# Side-chain swaps in a minibinder against a putative pterin-4-alpha-carbinolamine dehydratase

Target, a putative bacterial pterin-4-alpha-carbinolamine dehydratase: MPNPLNEKEISEALTHLPGWSYDDSKITKKYHFKHFKEAMSFIIRVGFEAEAANHHPTIKNTYNIVKISLNTHDADNKVTNHDIDLAKTIEHFCWTDKA

Starting minibinder, 82 residues: MDEFDRKILRLVEQQLRRAGLPSEREMRRVSLDIELGSAETPRGRVLRTTLRFAAGNVPARRAAEVRAVVFAGQEVRLEPVQ

The predicted pose of the binder on its target:
């Protein structure tokens, strides 16, 4: 059973995750892409990383905007290090076509 | 953008052209709920992405078409065949 993080631990982790916020027992970030194809490509890459981590985000997409939300079902739908680690992985690759 | 991201983008572009999705203007009115998962195949575990249209005019069948072709075109396995 992964241990839920307290608010202080979450706040500290978010200092290293630009644009991520904590609310409603989850961490969330909206990503803005140039076109729909880049947003879709990002979602698919997130899918490969989520499967590799065996941890899956909630994803909502409106054209060029992708909202990623993370918490852990097995931790009473609270934020754990699994959520933080996946968010870090996503941040590592997320700007492949935005420069 | 790494080599894997470039491959994904190219396949998405190909599938979007084949699927005949609505213009950019029309797609701005569409919202998608996206489910991620995997499936076992004789060649190994593969990524399965199901796109559901939560709002807008795009039929759900286009989400299934994108999912099916992207996975097939990748032939990328999360767990290679042992």
């Amino acid at each position: 059973m992964p241990n839920p993080l307290n608010e202080k631990e979450i706040s500290e982790a978010l200092t290293h995750l630009p644009g991520w916020s904590y609310d409603d027992s989850k961490i969330t970030k909206k990503y803005h892409f140039k076109h729909f194809k880049e947003a879709m490509s990002f979602i698919i890459r997130v899918g490969f990383e989520a499967e590799a981590a065996n941890h899956h985000p909630t994803i909502k997409n409106t054209y060029n905007i992708v909202k990623i939300s993370l918490n852990t079902h097995d931790a009473d739908n609270k934020v754990t290090n699994h959520d933080i680690d996946l968010a870090k992985t996503i941040e590592h690759f997320c700007w492949t076509d935005k420069a | 953008m790494d080599e894997f991201d470039r491959k994904i983008l190219r396949l998405v572009e190909q599938q979007l052209r084949r699927a005949g999705l609505p213009s950019e203007r029309e797609m701005r009115r569409v919202s998608l709920d996206i489910e991620l998962g995997s499936a076992e195949t004789p060649r190994g575990r593969v990524l399965r992405t199901t796109l559901r249209f939560a709002a807008g005019n795009v039929p759900a069948r286009r989400a299934a078409e994108v999912r099916a072709v992207v996975f097939a075109g990748q032939e990328v396995r999360l767990e290679p065949v042992q």

The site combined a target helix, including Phe36, Lys37, Ile44, Arg45 and Phe48, with a strand running from Ile59 to Thr62 and the adjoining Tyr63. The binder laid its first helix against the target helix, paired its first strand with the target strand, and reached Tyr63 with its second helix.

All structures and binding outcomes described here were computed, not measured. Each mutant was built from, and compared with, the best design at that point, called the reference.

## The paired strands and their surroundings

Introducing S31T gave an improvement in predicted binding. Threonine kept the serine's hydrogen bond to target Thr62, so that contact does not explain the gain; its branched side chain may better suit a strand. The swap was carried forward.

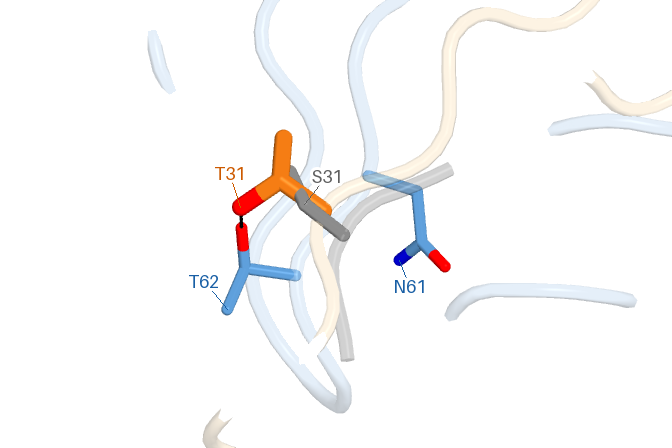
S31T beside target Asn61 and Thr62, with the old side chain gray, the new one orange and target residues blue. Throughout, dashed lines are the polar contacts of just the one model drawn; the text counts only contacts that most of the models share.

The sequence containing M27L, L32Y and R67L was predicted to bind far more tightly. In the binder's third helix, Arg67 had made no lasting contact, whereas leucine settled against target Met40, Ile43 and Ile44, a patch suited to a nonpolar partner. Binder Tyr32 kept the backbone pairing with target Asn61 and added packing and another hydrogen bond there, while Leu27 preserved methionine's contacts with target Phe36 and Tyr63. Credit could not be divided, and all three swaps entered the reference.

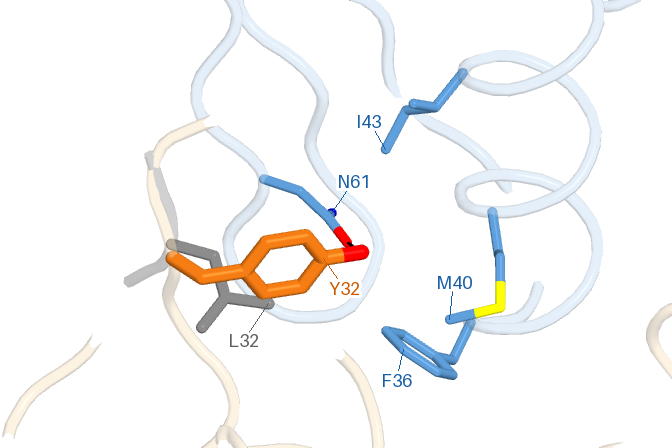
L32Y with target Phe36, Met40, Ile43 and Asn61.

## The binder helices and the target helix

The L9V, E13H and D33L mutant was modelled as binding much less strongly than the reference. Binder residue 9 left target Lys37 and Ser41 for Trp95. His13 and Leu33 still touched target Lys37 and Lys60, respectively, but the salt bridge to Lys37 was gone. Removing acids beside two lysines may have contributed.

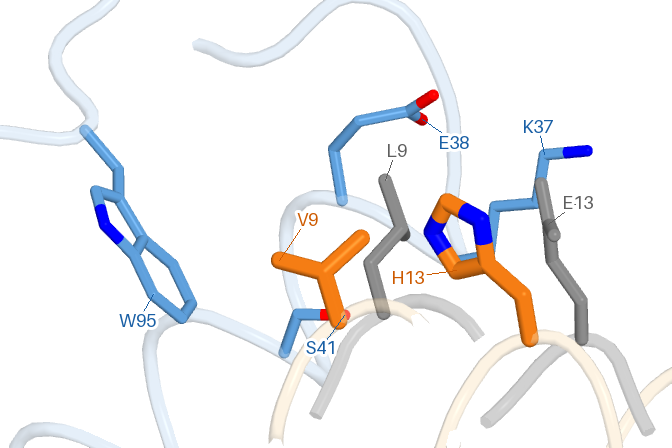
L9V and E13H with target Lys37, Glu38, Ser41 and Trp95.

The computed outcome of F4L, L16E and I34V was a large loss of binding. Each position gave up nonpolar contact: residue 4 with target Phe48, residue 16 with Phe36 and Met40, and residue 34 with Ile43. The backbone pairing at residue 34 survived, suggesting that thinner packing, or a charge beside the hydrophobic patch, was responsible.

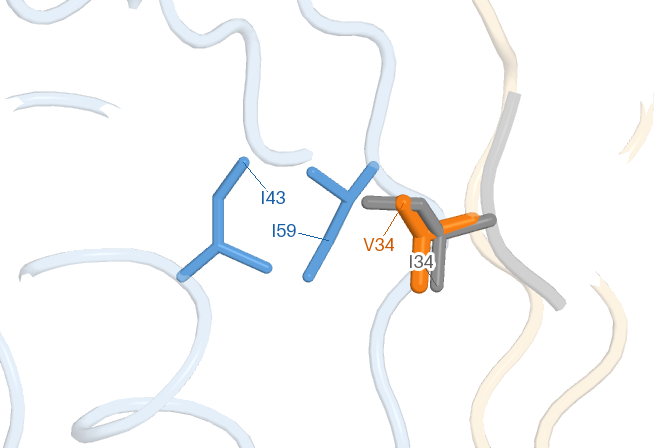
I34V with target Ile43 and Ile59.

M1R, L27A and V66E probably left the binder holding the target far less tightly, according to the model. Ala27 still met target Tyr63 but no longer reached Phe36. The newly charged binder residues 1 and 66 lost their contacts with target Trp95 and Met40, respectively, so all three swaps withdrew packing from nonpolar side chains.

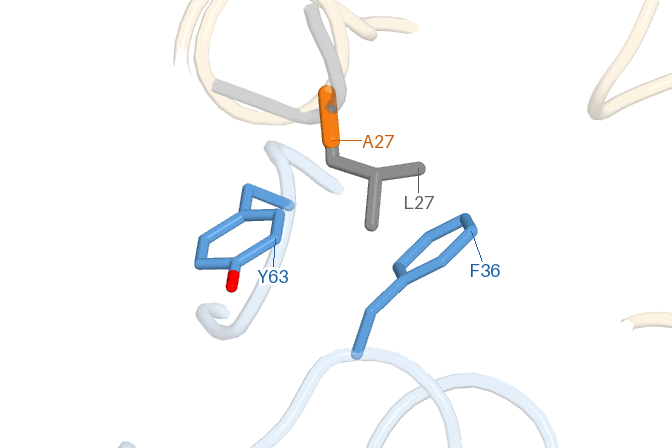
L27A with target Phe36 and Tyr63.

Introducing F4L alone produced essentially no shift in predicted binding, and it was not kept. Leucine stayed against target Arg45 but lost Phe48, which binder Ile8 picked up. The earlier loss involving F4L therefore probably depended on L16E, I34V or the combination.

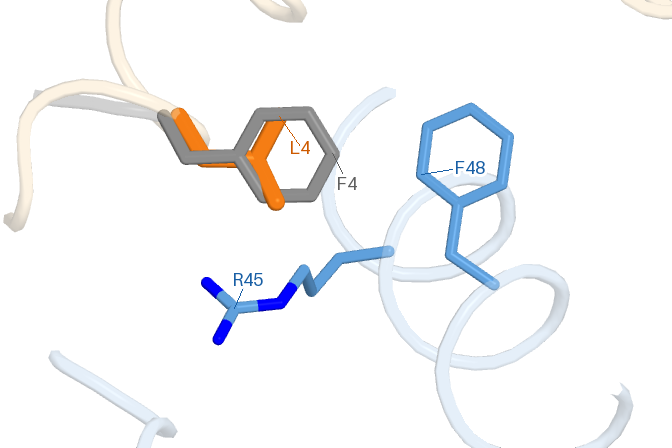
F4L with target Arg45 and Phe48.

The sequence containing V12I, I34T and L67R was predicted to bind far more loosely. The complex could not be modelled reliably, leaving its contacts unknown. The replaced side chains had together covered target Met40, Ile43 and Ile44, and a hydroxyl and a charge plausibly suited that surface poorly.

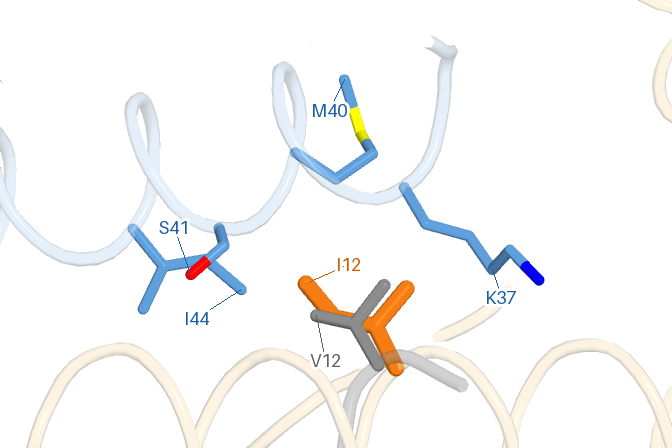
V12I with target Lys37, Met40, Ser41 and Ile44.

## The binder sheet and the helices near target Phe36

With L78F alone, modelled binding was much weaker than that of the reference. Neither side chain at this third-strand position made steady contact with the target. Elsewhere, binder Glu24 and Val30 lost their hydrogen bonds to target Tyr63, while polar contacts formed with target Glu51 and Lys60. The effect appeared indirect, and its cause was unclear.

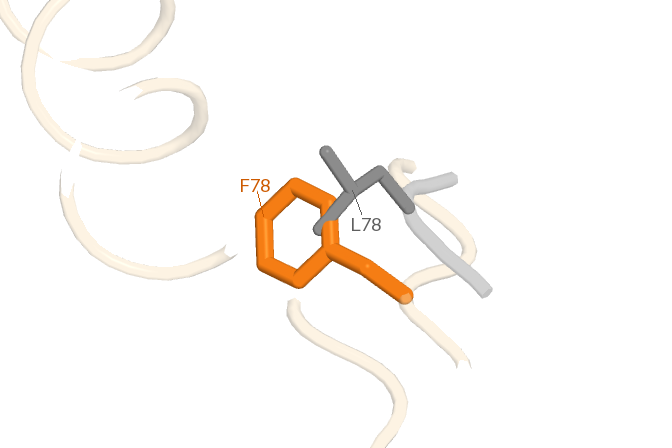
L78F, with the old binder laid onto the new pose and no target residue near enough to draw.

For E24Y, A63N and L67F, the predicted outcome was a large loss of engagement. Tyr24 lost the glutamate's hold on target Tyr63, Asn63 left target Phe36, and Phe67 only grazed target Met40. The binder shifted, and its hydrogen bonds from Val30 and Thr31 disappeared. Phenylalanine may have fitted poorly in leucine's place, although that swap was not isolated.

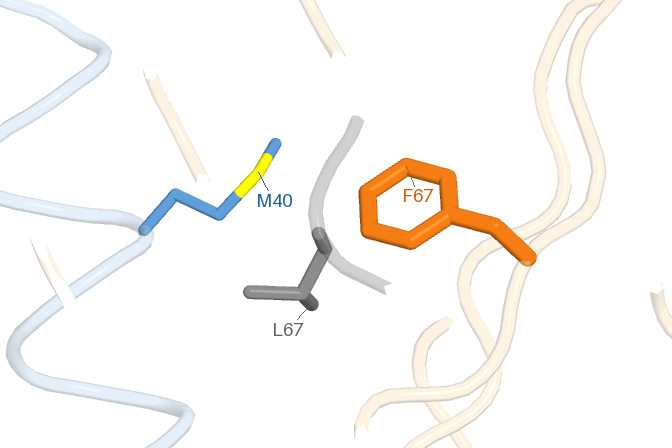
L67F with target Met40, the old binder laid onto the new pose.

E24I, T31Q and L67R were expected to leave the binder far less tightly bound. No dependable placement emerged. Binder Glu24 and Thr31 had hydrogen-bonded to target Tyr63 and Thr62, and Leu67 had covered the hydrophobic patch. Both mutants restoring Arg67 thus lacked a reliable complex, which suggested, without proving, that charge was unwelcome there.

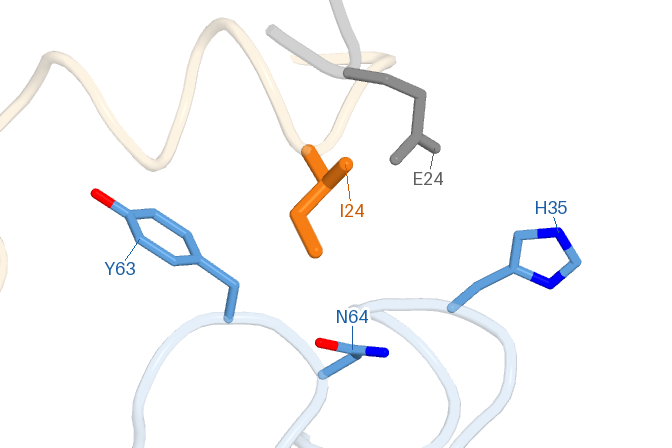
E24I with target His35, Tyr63 and Asn64.

Introducing L27F, V66M and F71L brought a decline in predicted binding. Phe27 retained target Tyr63 but lost Phe36. In the binder's third helix, packing against target Met40 and Ile44 gave way to glancing contacts from Met66 and Leu71. All three positions stayed hydrophobic, so shape apparently mattered too.

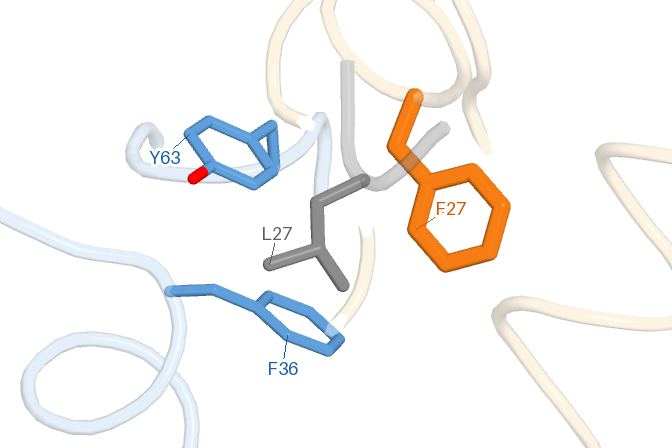
L27F with target Phe36 and Tyr63.

The sequence containing L36F, T49I and L78F bound more tightly in the model and became the reference. Binder Leu36 had touched target His56 and Pro57; the larger ring also reached Gly47 and Ile59, and a backbone hydrogen bond formed with Pro57. Glycine's lack of a side chain plausibly left room for the ring. Binder Ile49 and Phe78 made no steady target contact, but indirect contributions remained possible. L78F, unfavorable alone, was tolerated in this company.

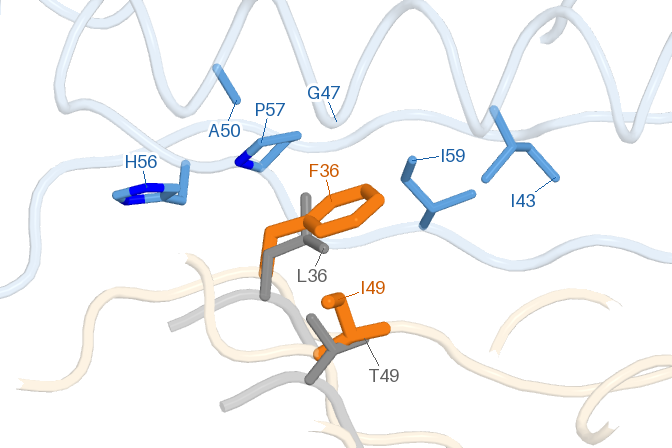
L36F and T49I with target Ile43, Gly47, Ala50, His56, Pro57 and Ile59.

The Y32G, R45A and A63S mutant was computed to bind much less strongly than this reference. Gly32 kept only the backbone pairing with target Asn61. Replacing binder Arg45 removed a hydrogen bond to target Asn54, and Ser63 lost alanine's contact with target Phe36. Glycine may also have made the pairing strand too flexible.

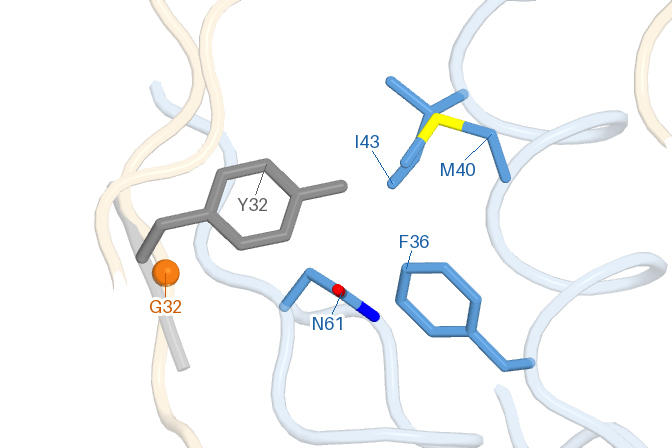
Y32G with target Phe36, Met40, Ile43 and Asn61.

The result of F36S, G37N and V66F was a large loss in predicted binding. Ser36 hydrogen-bonded to the backbone of target His56 but surrendered the ring's contacts with Gly47, Pro57 and Ile59. Binder residue 37 remained peripheral, and Phe66 added target Ile44 to its Met40 contact. The loss was consistent with a need for bulk at binder position 36.

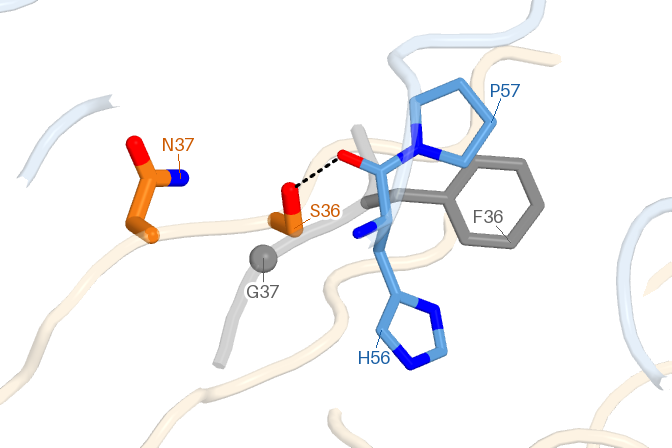
F36S and G37N with target His56 and Pro57, the old binder laid onto the new pose.

## The first helix and the target's C-terminal segment

L9T, E13Y and L27F probably left modelled binding about as tight as before, and the reference was retained. Thr9 and Tyr13 only brushed the target, and the salt bridge to target Lys37 vanished, while binder Asp5 gained a hydrogen bond to the backbone of target Cys94. Here Phe27 kept both target Phe36 and Tyr63. Neither that salt bridge nor leucine at position 27 therefore seemed indispensable.

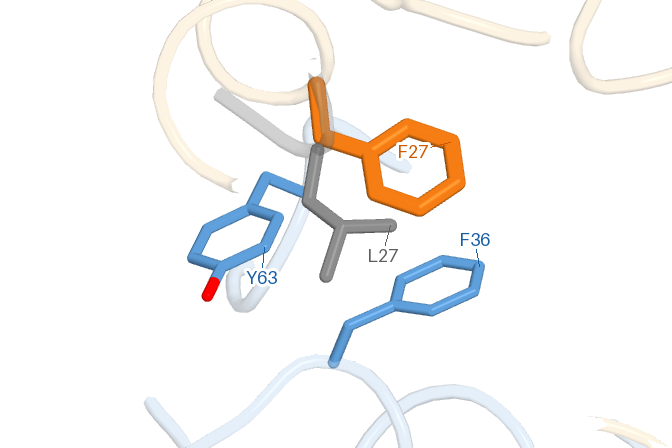
L27F beside target Phe36 and Tyr63.

Introducing D2Y, L9R and Y32F improved predicted binding, and all three were carried forward. Binder residue 2 traded a salt bridge with target Arg45 for packing against Phe93, Cys94 and Asp97, with a hydrogen bond to the last. Arg9 paired its charge with target Glu38 and lay along Cys94 and Trp95. Lacking the hydroxyl, Phe32 lost the extra hydrogen bond to target Asn61 but kept the backbone pairing and met the nonpolar Phe36 and Met40. Any of these could have contributed.

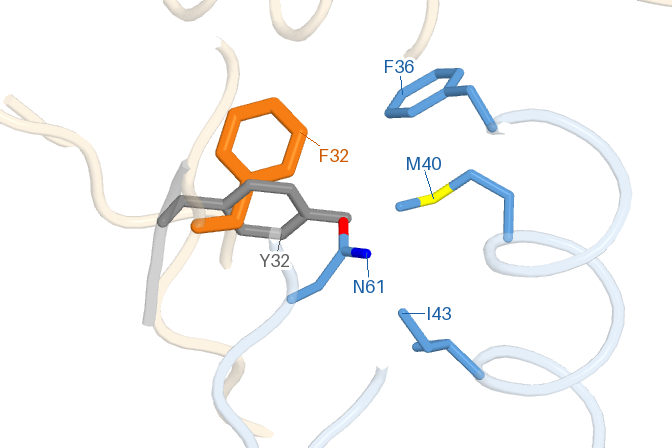
Y32F with target Phe36, Met40, Ile43 and Asn61.

## Along the target helix

The sequence containing L21H was predicted to bind far more loosely. Leucine in this binder loop had rested on target Phe36, whereas the more polar histidine found no steady partner. Binder Tyr2 also lost its hydrogen bond to target Asp97. This single swap suggested that nonpolar cover from the loop mattered, although its effects were not purely local.

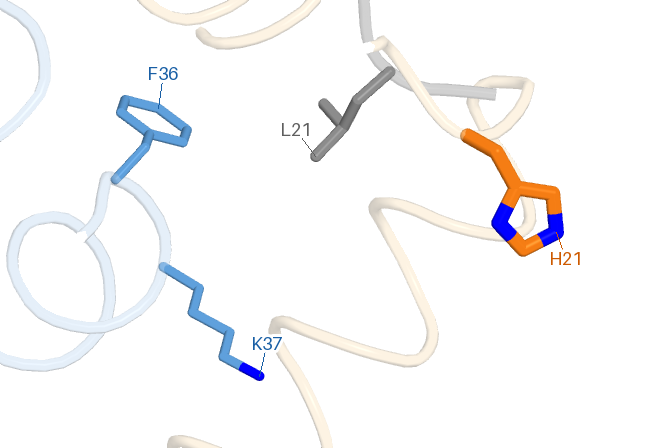
L21H with target Phe36 and Lys37.

For the Y2F, I8V and I49V mutant, computed binding was much weaker than for the reference. Phe2 kept target Cys94 but lost Phe93 and the hydrogen bond to Asp97. Val8 no longer reached target Arg45 or Phe48, and Val49 lost the contact with target Ile44 that Ile49 had by then acquired. Small losses of reach may have added up.

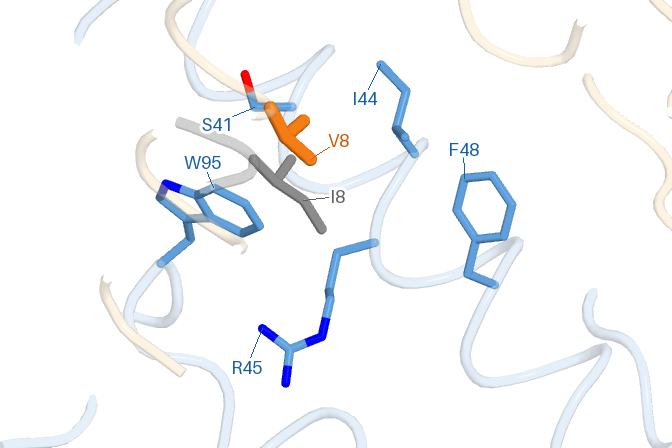
I8V with target Ser41, Ile44, Arg45, Phe48 and Trp95.

The predicted outcome of F36Q, S38L and V76F was a large loss of engagement, with no trustworthy model of the complex. Binder Phe36 had lain between the target's helix and strand, Ser38 had skimmed target Glu51, and Val76 had touched target Ile44. A polar replacement for the ring or crowding at position 76 could explain the loss, but neither could be confirmed.

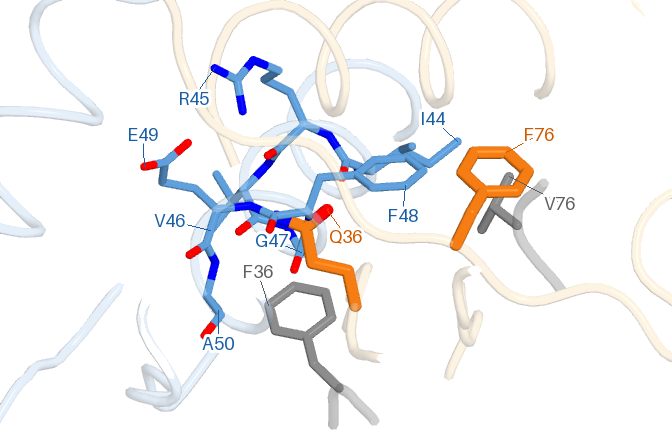
F36Q and V76F with target residues Ile44 through Ala50, the mutant laid onto the earlier design's pose.

## The whole interface

The best design was the reference established by D2Y, L9R and Y32F. It differed from the start by D2Y, L9R, M27L, S31T, L32F, L36F, T49I, R67L and L78F, and was predicted to bind far better, with a confidently modelled interface.

Final sequence: MYEFDRKIRRLVEQQLRRAGLPSERELRRVTFDIEFGSAETPRGRVLRITLRFAAGNVPARRAAEVLAVVFAGQEVRFEPVQ

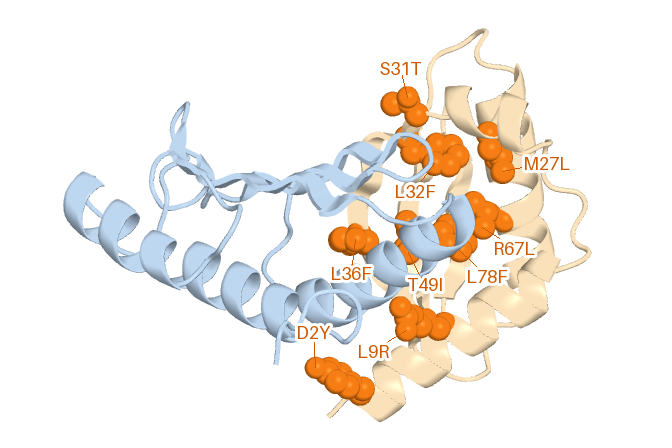
The final complex, with the target pale blue, the binder pale orange and side chains that differ from the start as orange spheres.

The predictions favored a binder whose backbone paired with target Ile59, Asn61 and Tyr63, with substantial nonpolar side chains alongside. On the binder's first strand, this meant threonine at 31, an aromatic ring at 32, isoleucine at 34 and phenylalanine at 36, over target Gly47. Around the target's hydrophobic Phe36, Met40 and Ile44, they favored isoleucine at binder positions 8 and 49, leucine at 21 and 67, and a sizeable hydrophobic residue at 27. At the rim, the preferred design matched binder Tyr2, Asp5, Arg9 and Glu24 to target Asp97, Arg45, Glu38 and Tyr63, respectively, while positions 4 and 13 were more forgiving.

The predictions disfavored histidine at binder position 21, and phenylalanine at 78 without accompanying changes in the sheet. Less certainly, because the swaps came in groups, they also argued against charges at 16, 66 or 67, glycine at 32, and smaller or polar side chains at 34 and 36.